A methionine on a helix of the target, a nucleotidyltransferase domain-containing protein from Bacteroidales, lay cradled by the starting nanobody's CDR2 and framework. The site also took in a helical arginine and strands bearing hydrophobic and acidic side chains. All structures and binding effects here were predicted by a model, and experiments might disagree.

Target sequence: MKYGLSDIELNKLREFYARYEDIEEVILYGSRAKGNHKPFSDVDISLVGANLTRSRLNQIAFAIDDLLLPYQFDLSIFHKLTNMELVDHIRRVGISIFCKDCSQPPA

Starting nanobody: QWQLVESGGGLVQAGGSLRLSCTASGFTFRILYMGWYRQTAGNEREWVAFIIGPDNINYADSVKGRFTISRDNAKNTVYLQMNSLKPEDTAVYYCAALVAGRLRISWGQGTPVTVSS

The predicted pose of the binder on its target:
């Protein structure tokens, strides 16, 4: 179990993100990334993808609800964030939980 | 190997201008944002200006209207045009890039800027 989610739930979410060509990366932040969440804390997620739009975000939000997981998902598009305190929080504590092309970080 | 290379710092009188540049080279992975931080002696680095993704530009309140960040995508370079400089702008300016996947800031070496009265 990671971030307060079961391995089954994490795998279900990973398969979900993989369906969307325009999701390049998914960043978990907030209490679940910090490790101080309560059992039903929101799952705070920022989606990375240059082609992501508000309309696509709305589609993803409806589709993730259909997974019938017992959590509320708070979704945003990383490159559209205007709250710099939030961007700094994501930078400091964020965890990349899905990334298509992040296999080669600096050596 | 990849790196961030800064240039353009120096000594300038109050009211003057400087243009900083930072080139990202050798990257084989995505950069989530690029921009500038600065640090004065005895203080934490503070963000100044950065570009997130394609078009999201952000400035610290202390530099709005005086500093302009821009990007040349063909050269993987960001620029910071600093106008109407004040003595309180004196700092070491660092180019910074947030790298996808590991979510780590990559820092340049820093370029000193001194604004004399």

Numbering ran sequentially along each chain, without an antibody scheme. Each mutant was made from, and compared with, the working design, meaning the best one up to that point.

Ile105→Glu changed a CDR3 residue that rested against the target's Arg91. It was predicted to be harmless but no improvement, and was not kept. Glutamate preserved the packing and added a salt bridge, while the binder's Tyr33 reached Arg91 and its Pro54 left the target's His79. The cost of stripping water from the charges may have offset their pairing.

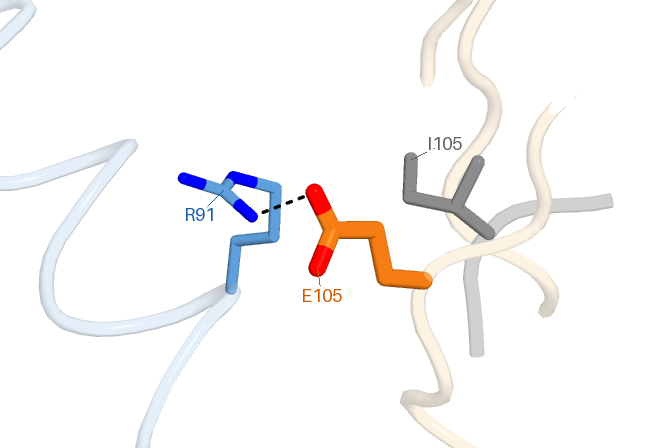
Ile105→Glu beside the target's Arg91, with the old side chain gray, the new one orange and the target blue. Dashes in these pictures mark polar contacts in a single prediction; the text follows the consensus of the predictions, so the two can differ.

Phe29→Asn, Tyr33→Val, Asn56→Gln and Ala100→Gly came together. On the target, Phe29 had touched Pro105 and Pro106, Tyr33 had covered Phe78 and Val87, Asn56 had hydrogen-bonded to the backbone of His79 and Leu81, and Ala100 had grazed Glu25 and Cys102. The mutant ranked far worse and could not be placed reliably. Removing two aromatic rings was a plausible cause, though no substitution could be singled out.

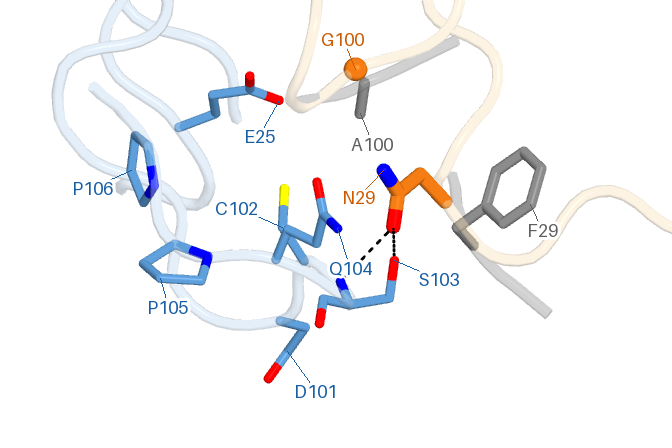
Phe29→Asn and Ala100→Gly, with the target's Glu25, Cys102, Pro105 and Pro106.

Tyr33→Gln and Asn56→His revisited two of those positions, alongside Ile52→Thr and Gly101→Arg. In CDR2, Ile52 had sat among the target's Phe78, His79, Met84 and Val87, and in CDR3 the Gly101 backbone had bonded to the target's Glu25. A large predicted loss followed. The binding geometry became uncertain, perhaps because polar side chains at 33 and 52 matched a largely hydrophobic patch poorly.

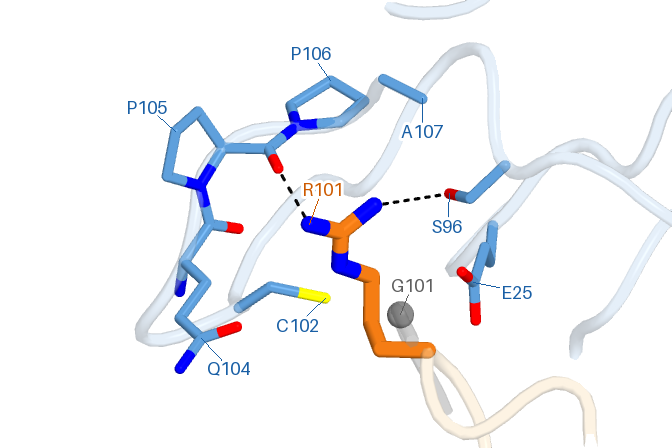
Gly101→Arg near the target's Glu25, Ser96 and Cys102.

Leu98→Asn and Ile105→Arg altered CDR3 where Leu98 brushed the target's Phe78 and Arg91, and Ile105 leaned on that arginine. The pair was predicted to be very harmful. No dependable complex emerged, so repulsion between the new arginine and Arg91 remained a guess, as did a cost from losing leucine's nonpolar surface.

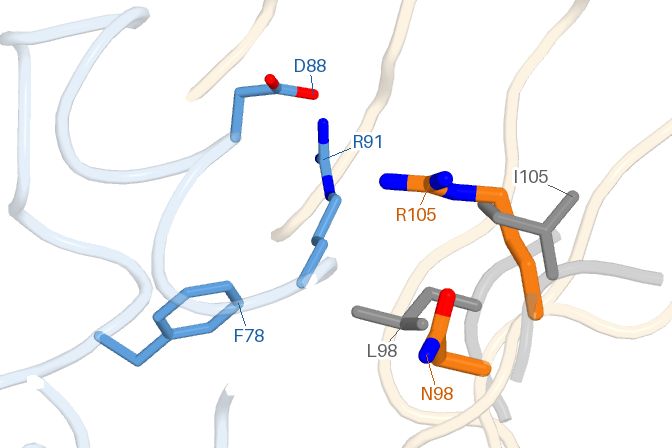
Leu98→Asn and Ile105→Arg, with the target's Phe78, Asp88 and Arg91.

Tyr33→Ala and Ile105→Pro replaced the ring lying on the target's Phe78 and Val87 and the side chain meeting its Arg91. This mutant ranked far worse, with no clear placement on the target. Alanine offers little packing surface and proline restricts the backbone, and either could have contributed.

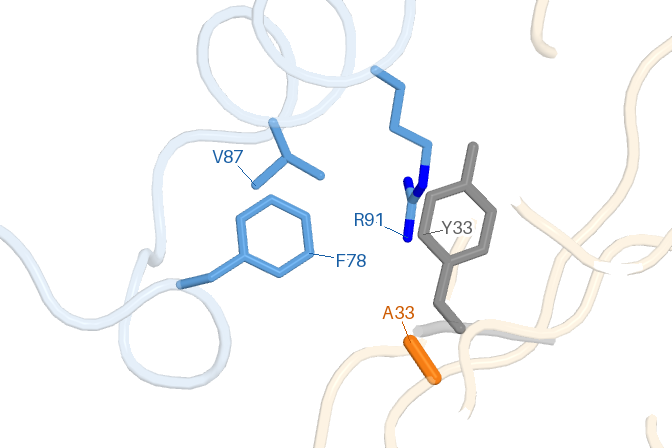
Tyr33→Ala beside the target's Phe78, Val87 and Arg91.

Gly101→Pro, Arg102→Gly, Arg104→Glu and Ile105→Glu all fell in CDR3. Gly101 had bonded to the target's Glu25 and Ile105 had touched its Arg91, while neither binder arginine had a lasting partner. The result was a predicted loss, and the modelled arrangement was unreliable. Since Glu105 alone had been predicted to be harmless, suspicion fell on the altered backbone or the loop's swing toward negative charge.

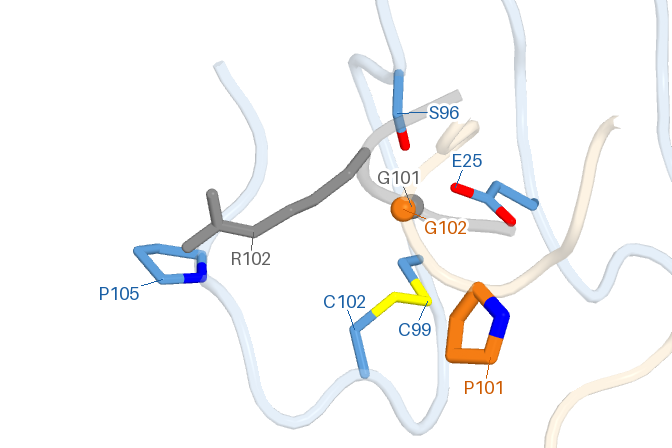
Gly101→Pro and Arg102→Gly, with the target's Glu25, Ser96, Cys99 and Cys102.

Phe29→Tyr added a hydroxyl to the CDR1 ring that lay against the target's Pro105 and Pro106, near the end of that chain. The predicted loss was large. The nanobody no longer had a well-defined position, leaving no contacts to explain why so small a change mattered so much.

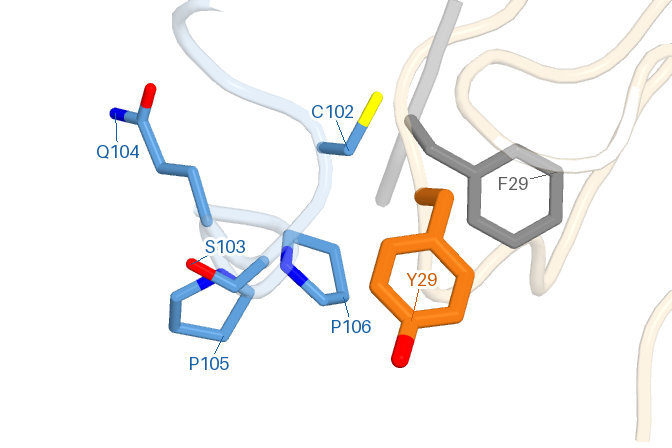
Phe29→Tyr along the target's segment from Cys102 to Pro106.

Gly101→Pro and Arg102→Gly were then made as a pair. Of the old residues, only Gly101 had held the target, through its backbone bond to Glu25. The mutant ranked worse. Pro101 touched the target's Cys102 but lacked that bond, Gly102 merely skimmed its Glu25 and Ser96, and the binder's Leu103 came away from the target's Ile95. Proline has no backbone NH to donate, which probably suited this spot badly.

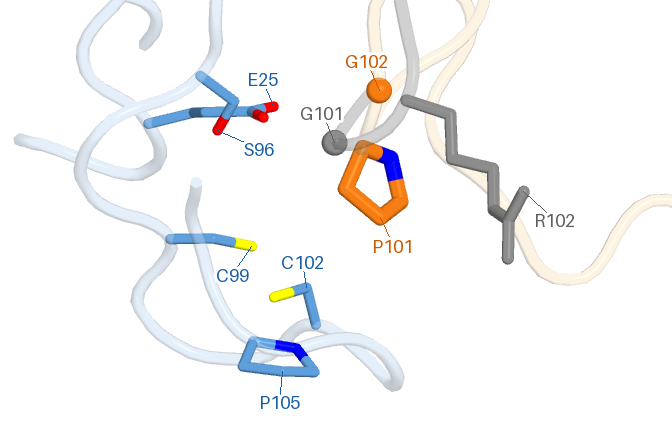
Gly101→Pro and Arg102→Gly near the target's Glu25, Ser96 and Cys102.

Arg30→Phe put an aromatic ring where a CDR1 arginine had formed salt bridges with the target's Glu24 and Glu25. It was predicted to be strongly harmful. Although the resulting complex was too uncertain to read, the likely cost was the removal of a positive charge facing an acidic patch.

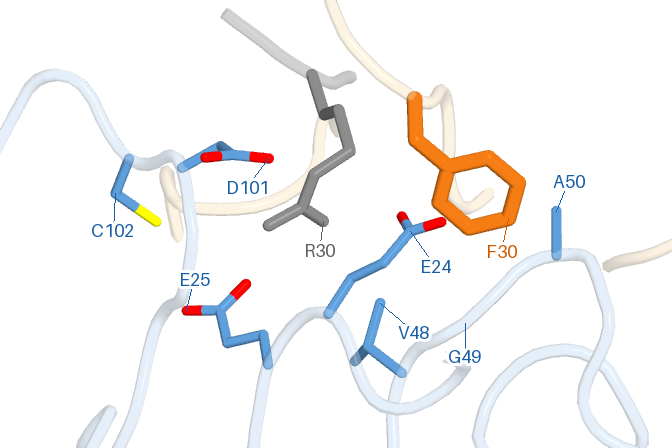
Arg30→Phe with the target's Glu24, Glu25 and Val48.

Another mutant combined Met34→Ile, Gly101→Lys, Arg102→Gly and Ile105→Glu. Met34 and Arg102 had made no consistent contact, Gly101 had bonded to the target's Glu25, and Ile105 had rested on its Arg91. It ranked far better and became the working design.

Lys101 kept the backbone bond, lay along the target's Cys99 and Cys102, and hydrogen-bonded to the backbone of its Asp101. Gly102 added a backbone bond to Glu25. Glu105 formed a salt bridge with Arg91, which the binder's Trp107 now touched too. The binder's Arg30 gave up Glu25, and its Pro54 left the target's His79. Closer anchoring of CDR3 probably drove the predicted gain, but the credit belonged to the set.

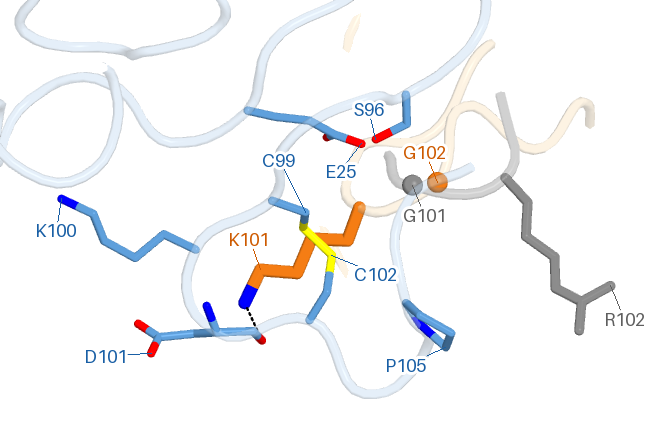
Gly101→Lys and Arg102→Gly among the target's Glu25, Cys99, Asp101 and Cys102.

Leu32→Gln and Ala100→His were made on this new background, where Leu32 in CDR1 nestled against the target's Val48 and Phe78, and Ala100 only just reached its Glu25. The outcome was a large predicted loss. Neither new residue held a contact and the nanobody shifted, taking Lys101 off the target's Cys99 and Leu103 off its Ile95 and Ser96. A lost hydrophobic anchor, crowding by histidine, or both could have been responsible.

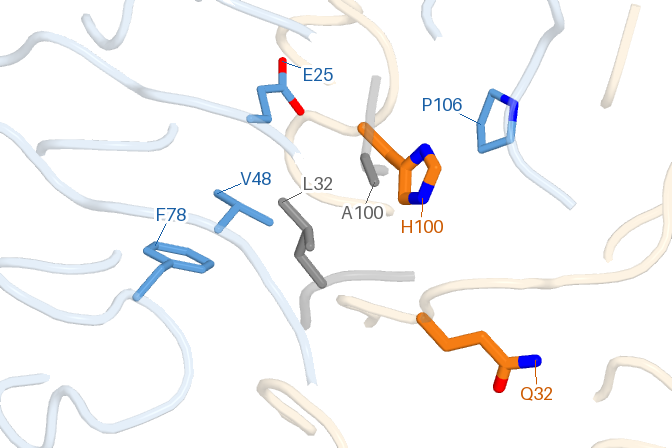
Leu32→Gln and Ala100→His, with the target's Glu25, Val48 and Phe78.

Lys101→Pro and Arg104→Glu exchanged the lysine spanning the target's Glu25, Cys99, Asp101 and Cys102, and an arginine with no regular target partner. The mutant ranked far worse. Proline still met both cysteines but made neither of lysine's hydrogen bonds, and Glu104 stayed unengaged. As with the earlier prolines at 101, missing hydrogen bonding seemed a likely cause, although the charge change could have added to it.

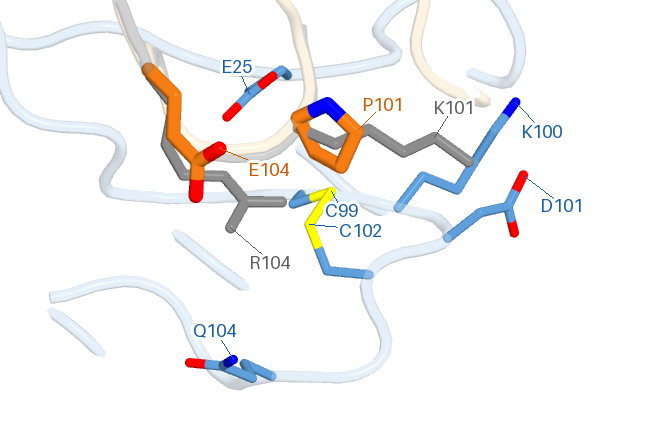
Lys101→Pro and Arg104→Glu, with the target's Glu25, Cys99, Asp101 and Cys102.

Asn56→Ile swapped out the CDR2 amide that bonded to the target's backbone at His79 and Leu81. The ranking was about the same, so the working design kept asparagine. Isoleucine settled against the target's Lys80 and Thr82 instead, and the binder's Leu103 lost touch with the target's Ser96. New packing apparently made up for the hydrogen bonds.

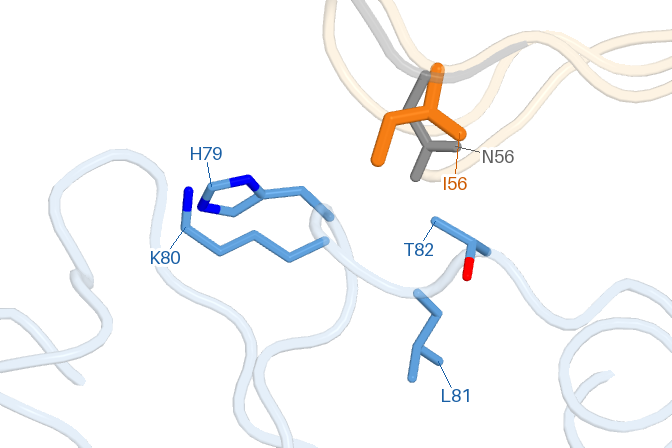
Asn56→Ile beside the target's His79, Lys80, Leu81 and Thr82.

Asn58→Ser shortened a CDR2 residue touching the target's Met84, while Glu105→Ile restored the original side chain opposite its Arg91. Together they were predicted to be harmful. Both positions kept their packing, but the Arg91 salt bridge vanished, as did the contacts of the binder's Trp107 with Arg91 and of its Leu103 with the target's Ile95 and Ser96. The binder's Lys101 gained a salt bridge to the target's Asp101, and its Trp47 reached the target's Asp88, evidently without compensating. Glu105 may have mattered more here than in the starting design, though serine could have shared the blame.

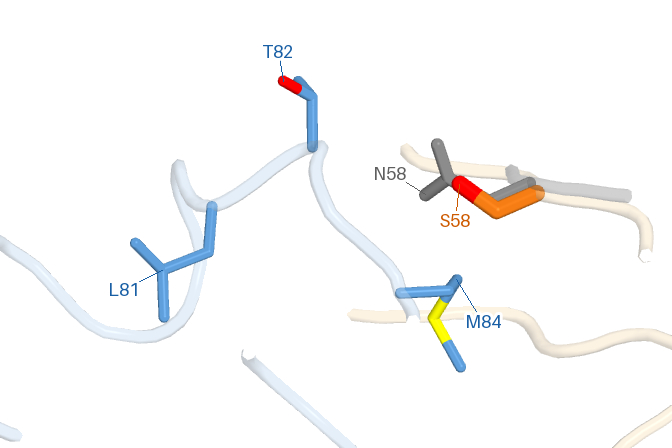
Asn58→Ser near the target's Leu81, Thr82 and Met84.

Lys101→Met placed a neutral side chain of similar length where lysine touched the target's Cys99 and Cys102 and hydrogen-bonded to its Glu25 and Asp101. The mutant ranked worse. Methionine kept both cysteine contacts and the backbone bond to Glu25, but not the bond to the Asp101 backbone. This suggested that lysine's amino tip contributed something beyond packing.

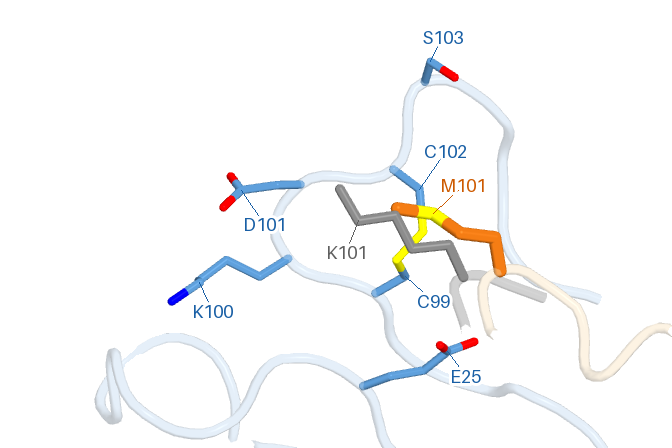
Lys101→Met among the target's Glu25, Cys99, Asp101 and Cys102.

Tyr33→Leu and Asn58→Gln acted on the helical side of the site, where Tyr33 touched the target's Phe78, Val87 and Arg91, and Asn58 its Met84. The pair gave a predicted gain and was carried forward. Leu33 touched only Phe78, while the longer Gln58 reached the target's Thr82 as well as Met84. The binder's Ile52 slipped off Met84 and its Trp107 off Arg91. Glutamine's reach may have helped, and leucine may have preserved packing that valine, glutamine and alanine at 33 could not, but none of these was tested alone.

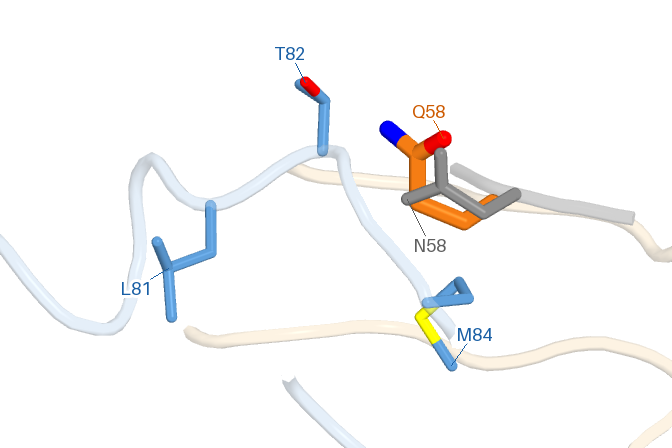
Asn58→Gln near the target's Leu81, Thr82 and Met84.

Phe29→Ser replaced a CDR1 ring that, in the working design, no longer met the target consistently. It was predicted to be helpful and was kept. Serine had no lasting partner either, so the contacts did not explain the result. A small polar residue may have suited the position once it was out of contact, whereas asparagine and tyrosine had been tried while it still lay against the target's prolines.

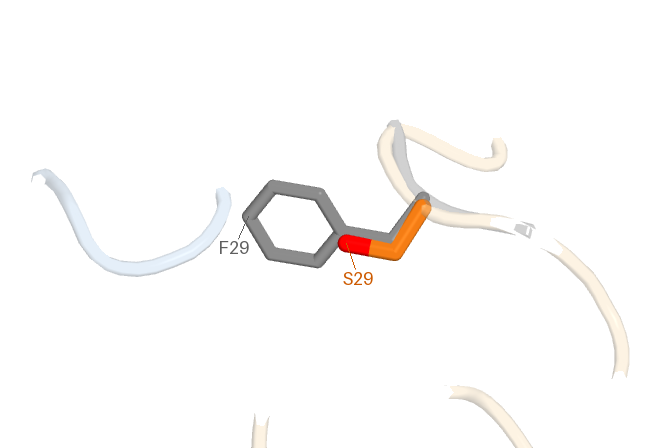
Phe29→Ser, with no target residue near enough to be drawn.

Lys101→Arg and Glu105→Asp kept both charges while changing their shape and reach. Lys101 had lain along the target's Cys99, Asp101 and Cys102, with hydrogen bonds to Glu25 and Asp101, and Glu105 had both touched and paired with the target's Arg91. The mutant ranked worse. Arginine retained every contact except the bond to the Asp101 backbone, and the shorter aspartate kept the salt bridge without the packing. Side-chain geometry seemed to matter as well as charge, at one position or both.

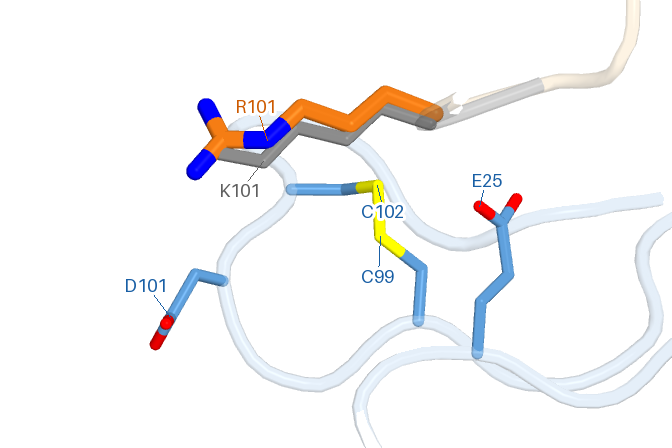
Lys101→Arg among the target's Glu25, Cys99, Asp101 and Cys102.

The best design overall carried Phe29→Ser, Tyr33→Leu, Met34→Ile, Asn58→Gln, Gly101→Lys, Arg102→Gly and Ile105→Glu. It ranked far better than the starting nanobody, and its interface was predicted with confidence.

Final nanobody: QWQLVESGGGLVQAGGSLRLSCTASGFTSRILLIGWYRQTAGNEREWVAFIIGPDNIQYADSVKGRFTISRDNAKNTVYLQMNSLKPEDTAVYYCAALVAKGLRESWGQGTPVTVSS

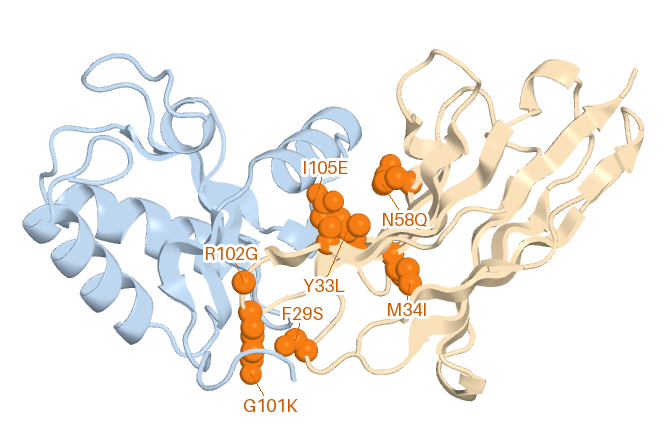
The whole final complex, with the target pale blue, the nanobody pale orange and the side chains that differ from the start as orange spheres.

The predictions favored a binder with a hydrophobic center and well-placed charges around it. In the final model, the binder's Leu32 and Leu33 covered the target's Phe78, while its Trp47, Phe50, Ile52 and Gln58 surrounded the target's Met84. The binder's Leu103 rested on the target's Ile27, Gly94 and Ile95. Its Arg30 paired with the target's Glu24, and its Glu105 with the target's Arg91, which the binder's Tyr37 and Leu98 also engaged. In CDR3, the favored arrangement had backbone hydrogen bonds from positions 101 and 102 to the target's Glu25, with a lysine at 101 lying along the target's cysteines and reaching its Asp101 backbone. Binder position 56 accepted asparagine or isoleucine, and serine was preferred at 29 once that position had left the interface.

The predictions argued against proline or methionine at binder position 101 and against trading Arg30 for an aromatic ring. Less certainly, because these came in combinations, they disfavored polar residues at 32, 52 and 98, small or polar replacements at 33, histidine at 100, and arginine, proline or the shorter aspartate at 105.